A binder to this site on sporulation protein YpjB from Kroppenstedtia has to cover a chemically mixed, mostly helical surface. Nonpolar side chains lie among serines, glycines and charged residues, so burying the greasy groups also takes water away from their polar neighbours.

Target sequence: MRWMVGLWVVLFWLGGSGWSWAAGGESVESWSQQAERVDRLVREGKGEEAREELSKLARSFSEGDFSDVHLSVEGIGALSGTLVELDRELVRVMTHPQKLKEASERMRLAFDALAHPSQPLWQGYVSRMGNDIREMERGIKKDHPETVLSGAEELKAHFRQIEPALWVSRNPETAGAVQSYVYSLERQAGKKPVPWVPLQSALEQWEHMIRPSILGKGEGALAITDEGPDWRMPALTVSGVLLFALGYVGWRKYRSERHEVVTPGRR

Starting nanobody sequence: EVQLVESGGGLVQPGRSLTLSCAASGSISSLTLFGWYRQAPGKQRELVAAIAGRGTIYADSVKGRFTISRDNAKNSIYLQMNSLRPEDTALYYCARHGYYYDGKDYWGQGTQVTVSS

All structures and binding outcomes here came from computational prediction, and none was measured.

Round 1 made the swaps Ile57Leu/Tyr101Phe in the starting nanobody. Ile57 in CDR2 lay against target Ser72, Val73 and Ile76, and Tyr101 in CDR3 against target Gly81, Glu85 and Arg88. The pair was predicted to improve binding and was kept. Both new residues retained those partners, while binder Ala52 reached target Phe66, binder Gly55 gained a backbone hydrogen bond with target Ser62, and binder Leu31 left target Phe61. CDR2 may have settled more closely, but neither swap can be credited alone.

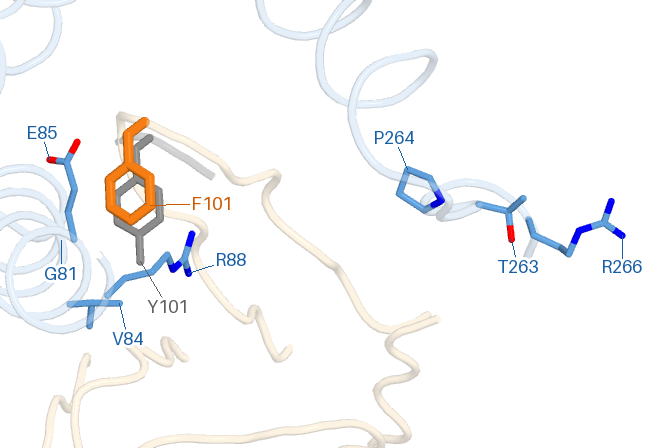
Tyr101Phe, with the old side chain in gray, the new one in orange, and target residues including Gly81, Glu85 and Arg88 in blue. These views use one predicted model apiece and draw its polar contacts as dashes; the discussion ignores those that don't recur across predictions.

Round 2 tried Ser30Tyr in CDR1, where the serine had no lasting contact with the target. The result was expected to be a stronger binder and became the best design so far. The tyrosine rested on target Ser62, and the nanobody shifted, bringing its Tyr100 against target Glu163. The larger side chain probably spanned a gap that serine could not.

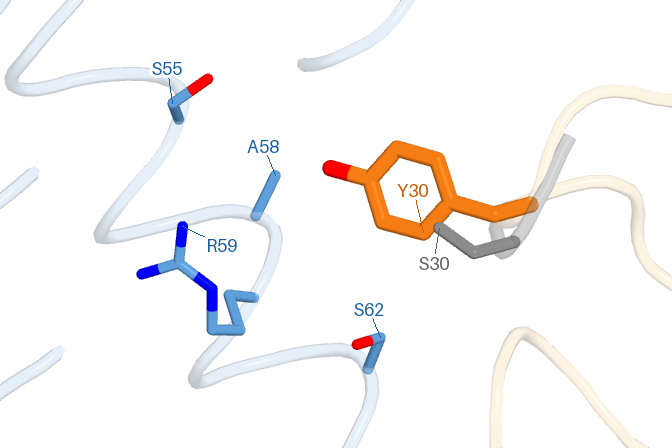
Ser30Tyr beside target Ser55, Ala58, Arg59 and Ser62.

Round 3 combined Tyr30Lys/Leu33Asp in CDR1. Tyr30 had touched target Ser62, and Leu33 target Val73 and Ile76. These swaps were predicted to destabilize the complex severely and were dropped. The nanobody could not be placed reliably, leaving no contacts to interpret. Burying a carboxylate against valine and isoleucine is a plausible cause, although the lysine may have contributed.

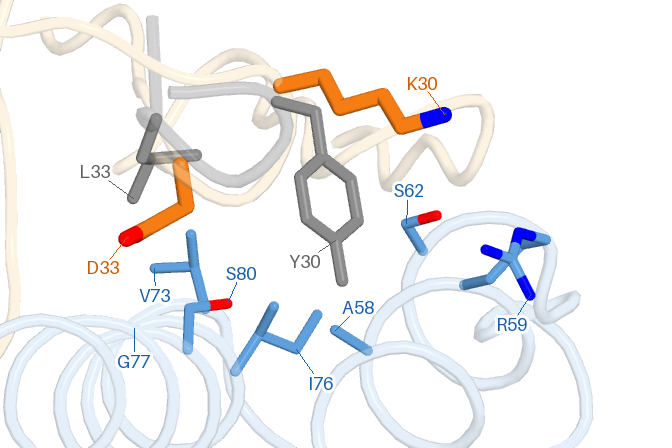
Tyr30Lys/Leu33Asp with target residues including Arg59, Ser62, Val73 and Ile76.

In round 4, Leu31Tyr replaced a CDR1 leucine that sat against target Ser62, Leu83 and Val84. It was predicted to be strongly deleterious, so leucine stayed. In a shifted pose, the tyrosine touched target Ala58 and Ser62 and hydrogen-bonded to the Ala58 backbone, but did not reach Leu83 or Val84. The ring apparently fitted that nonpolar patch poorly, and the hydrogen bond did not compensate.

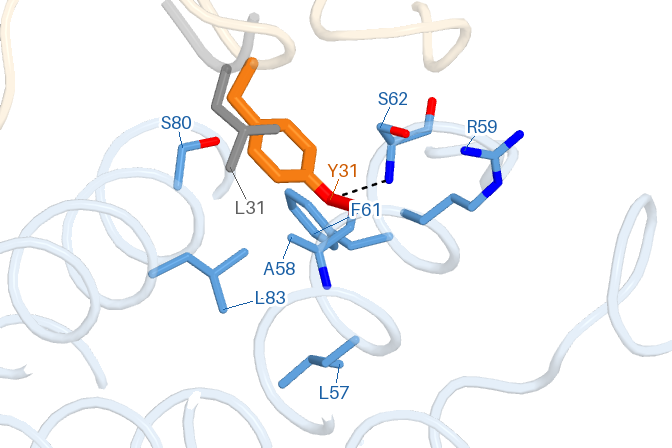
Leu31Tyr near target Ala58, Phe61, Ser62 and Leu83.

Round 5 introduced Ala52Leu in CDR2, where the alanine touched only target Phe66. Binding was predicted to improve, and the swap was carried forward. Leucine reached target Phe61, Phe66, Ile76 and Ser80, probably filling a largely hydrophobic hollow. As the pose adjusted, the backbone of binder Leu31 gained a hydrogen bond to target Ser80, while binder Leu31 and Tyr100 lost contact with target Ser62 and Glu163, respectively.

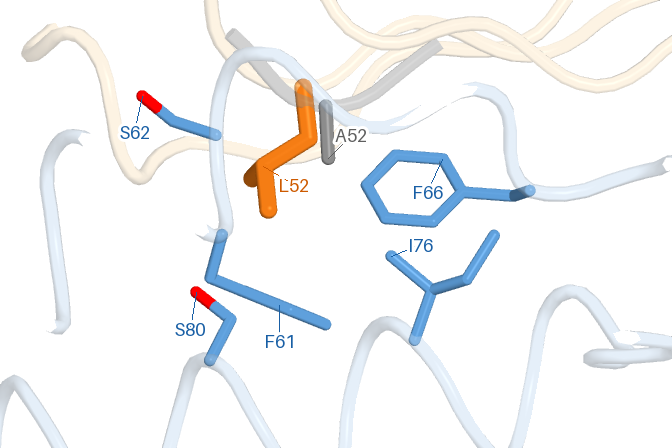
Ala52Leu among target Phe61, Ser62, Phe66, Ile76 and Ser80.

Round 6 tested Tyr58Val at a CDR2 position whose backbone hydrogen-bonded to target Ser67. The swap was predicted to be neutral and was not retained. Valine made the same bond, suggesting that the main chain did the work here.

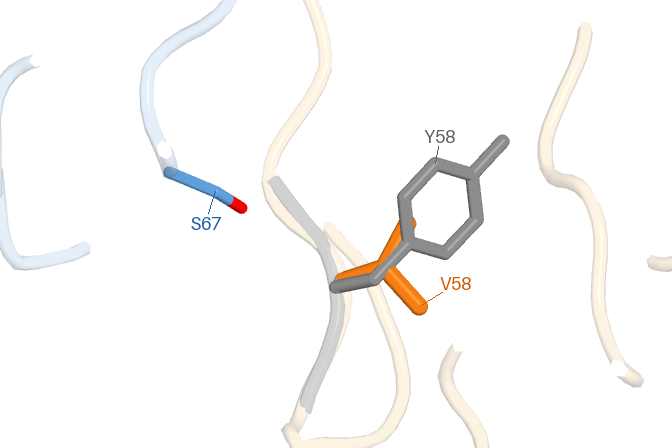
Tyr58Val next to target Ser67.

Round 7, Leu52Gly, removed the CDR2 side chain lying among target Phe61, Phe66, Ile76 and Ser80. A much weaker binder was expected, and Leu52 remained. Glycine only grazed Phe66, the nanobody moved, and the losses included a salt bridge between binder Arg54 and target Glu63. The predicted order of leucine over alanine over glycine fits a hollow that rewards nonpolar filling, though glycine may also have loosened the loop.

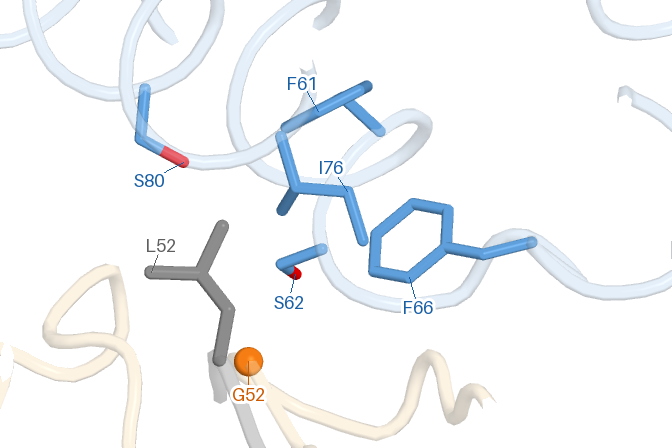
Leu52Gly with target Phe61, Ser62, Phe66, Ile76 and Ser80.

Round 8 made Tyr30Ile in CDR1, where the tyrosine by then lay along target Ala58, Arg59 and Ser62. Predicted binding was essentially unchanged from the best design so far, which kept Tyr30. Isoleucine covered the same residues, although the bond from binder Leu31 to target Ser80 disappeared. An aromatic ring seemed unnecessary for this contact.

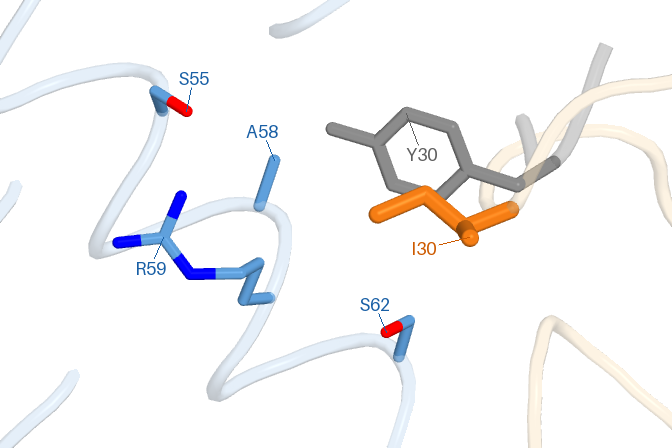
Tyr30Ile alongside target Ser55, Ala58, Arg59 and Ser62.

Round 9 paired Leu57Tyr/Asp105Tyr. Leu57 in CDR2 contacted target Phe66, Ser67, Ser72, Val73 and Ile76, whereas Asp105 in CDR3 had no consistent partner on the target. The combination was predicted to impair binding and was discarded. Tyr57 held only Val73 and Ile76, the pose changed, and binder Tyr58 lost its bond to target Ser67. Since Tyr105 also stayed off the target, a poor fit at position 57 is the likelier cause, though it was not isolated.

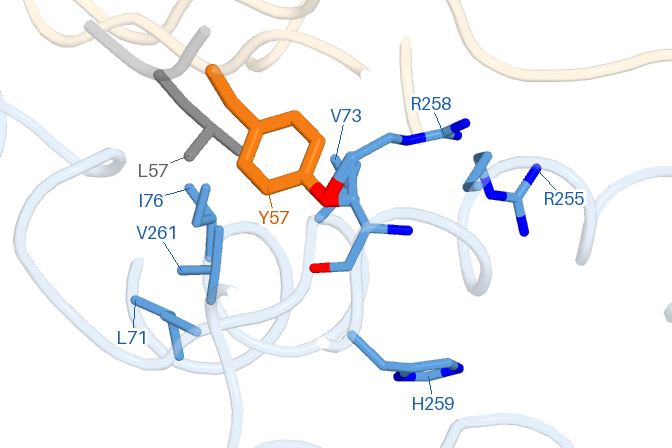
Leu57Tyr with target residues including Leu71, Val73 and Ile76.

In round 10, Tyr30Met replaced the CDR1 ring resting on target Ala58, Arg59 and Ser62. It was expected neither to help nor to hurt, and was not adopted. Like isoleucine, methionine preserved these contacts while the bond from binder Leu31 to target Ser80 was lost. Enough uncharged bulk to reach the helix may be what mattered.

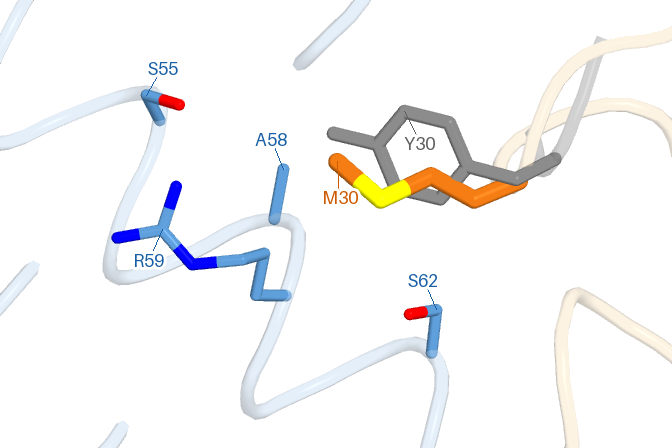
Tyr30Met beside target Ser55, Ala58, Arg59 and Ser62.

Round 11 brought Tyr30Leu/Gly55Tyr. Tyr30 in CDR1 covered target Ala58, Arg59 and Ser62, and Gly55 in CDR2 shared a backbone hydrogen bond with that serine. The pair was expected to hurt binding greatly and was rejected. Leu30 merely brushed Ser62, while Tyr55 lost the bond and lay against target Asp65, Phe66 and Ile76. With the pose altered, binder Leu33, Leu52 and Arg54 lost their Ile76 contact, Phe66 contact and Glu63 salt bridge with the target, respectively. The new ring may have displaced the leucines, but the two swaps' effects could not be separated.

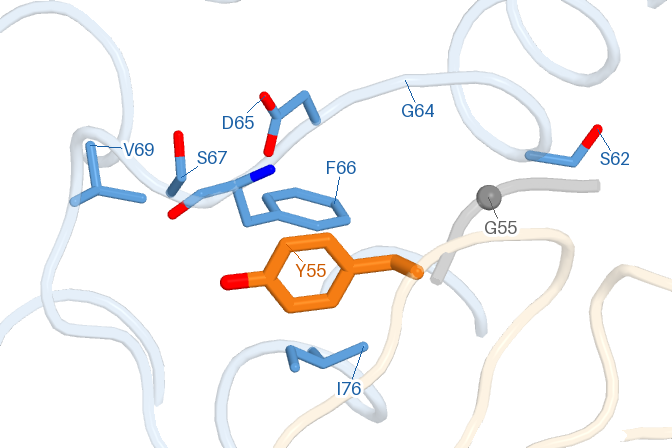
Gly55Tyr near target Ser62, Asp65, Phe66 and Ile76.

Round 12 tried Thr56Tyr in CDR2, where the threonine's main chain hydrogen-bonded to that of target Gly64 and Phe66. The complex was predicted to be about as stable as before, and Thr56 stayed. Tyrosine kept those bonds and also touched and hydrogen-bonded to target Asp65. These additions brought no evident gain, perhaps because water already served that aspartate well.

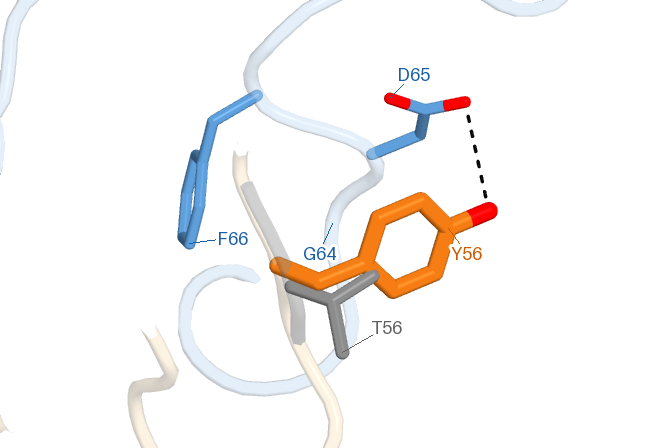
Thr56Tyr with target Gly64, Asp65 and Phe66.

Round 13 changed adjacent CDR2 residues with Leu52His/Gly53Leu. Leu52 sat among target Phe61, Phe66, Ile76 and Ser80, and Gly53 made glancing contact with target Ser62. The swaps were predicted to impair binding sharply, and neither was kept. His52 stayed in the hollow and hydrogen-bonded to Ser80, while Leu53 met target Arg59, Ser62 and Glu63 and bonded to the Ser62 backbone. However, the nanobody shifted and its Leu57 left target Ser67 and Ser72. Burial of a polar ring, strain from replacing glycine, or both could have outweighed the added contacts.

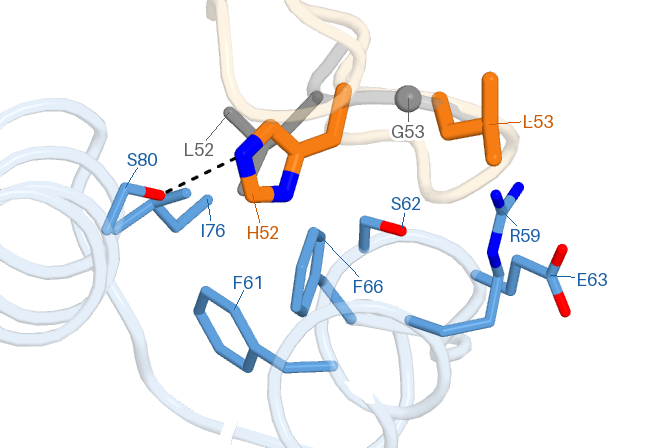
Leu52His/Gly53Leu among target residues including Phe61, Ser62, Phe66 and Ser80.

Round 14 tested Thr56Gln/Asp105Gly. Thr56 in CDR2 paired with the backbone of target Gly64 and Phe66, and Asp105 in CDR3 made no persistent target contact. The predicted effect was neutral, leaving the best design so far unchanged. Gln56 kept only the Phe66 bond, and Gly105 did not engage the target. The pose moved and a few other contacts lapsed, apparently at little cost.

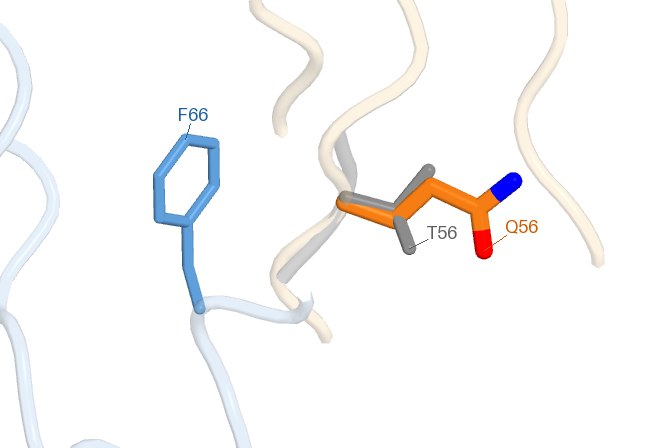
Thr56Gln next to target Phe66.

Round 15 put a charge at the same CDR2 position with Thr56Asp, again replacing the threonine bonded to target Gly64 and Phe66. The variant was expected to bind about equally well and was set aside. Aspartate retained the Phe66 bond but sat near the like charge of target Asp65, and binder Tyr58 lost its bond to target Ser67. Such tolerance suggests that position 56 contributed mainly through its backbone.

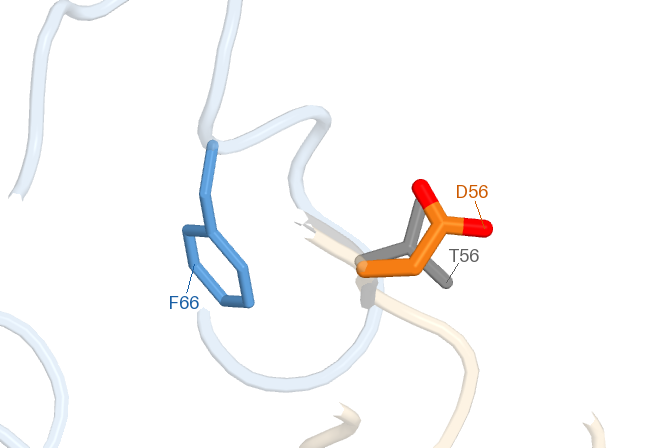
Thr56Asp beside target Phe66.

Round 16 made Gly55Phe at the CDR2 glycine bonded to the backbone of target Ser62. This was predicted to destabilize the complex, so glycine was retained. Phenylalanine lost that bond and lay on target Phe66 and Ile76 in a shifted pose. Binder Leu52 and Leu33 lost their contacts with those residues, and binder Thr56 lost its Phe66 bond. As with tyrosine, a ring here seemed to compete for surface that was already well covered.

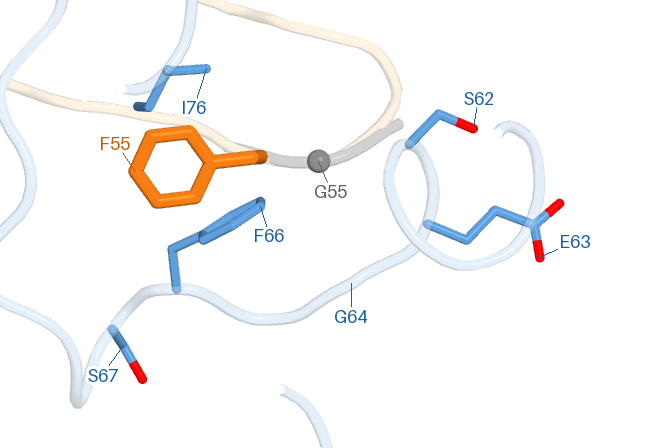
Gly55Phe near target Ser62, Gly64, Phe66 and Ile76.

The best design overall came from round 5 and carried Ser30Tyr/Ala52Leu/Ile57Leu/Tyr101Phe. It was expected to be a much stronger binder than the starting nanobody, and its interface was predicted with confidence.

Final sequence: EVQLVESGGGLVQPGRSLTLSCAASGSISYLTLFGWYRQAPGKQRELVAAILGRGTLYADSVKGRFTISRDNAKNSIYLQMNSLRPEDTALYYCARHGYYFDGKDYWGQGTQVTVSS

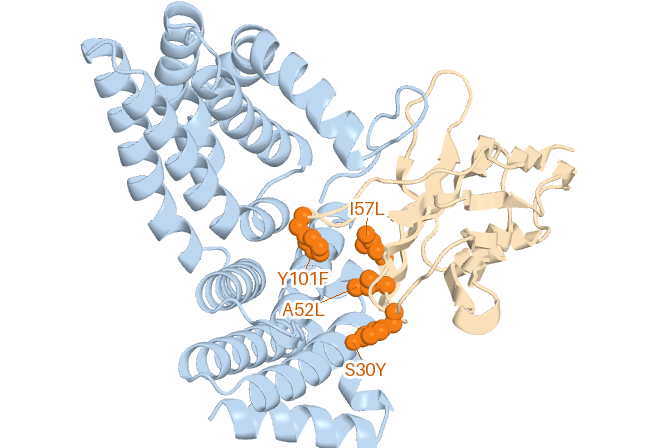
The whole final complex, with the target in pale blue, the binder in pale orange and the side chains that differ from the start as orange spheres.

The predictions favored a core of binder leucines: Leu52 among target Phe61, Phe66 and Ile76, Leu31 on target Leu83 and Val84, and Leu33 and Leu57 on target Val73 and Ile76. Single swaps supported the first two, while the others were changed only in pairs. At binder position 30, tyrosine was favored over serine, and isoleucine or methionine served about as well. CDR2 also bonded through its backbone to the target stretch from Ser62 to Ser67, with glycine preferred at position 55 and latitude in the side chains at 56 and 58. In CDR3, Tyr99, Tyr100 and Phe101 surrounded target Gly81, though their individual contributions were not tested.

The predictions argued against aromatic rings at binder positions 31 and 55 and against shrinking residue 52. Less certainly, because they came with other swaps, they also disfavored Asp33, His52, Leu53 and Tyr57. Added contacts were not expected to help when they came at the expense of the leucines' fit.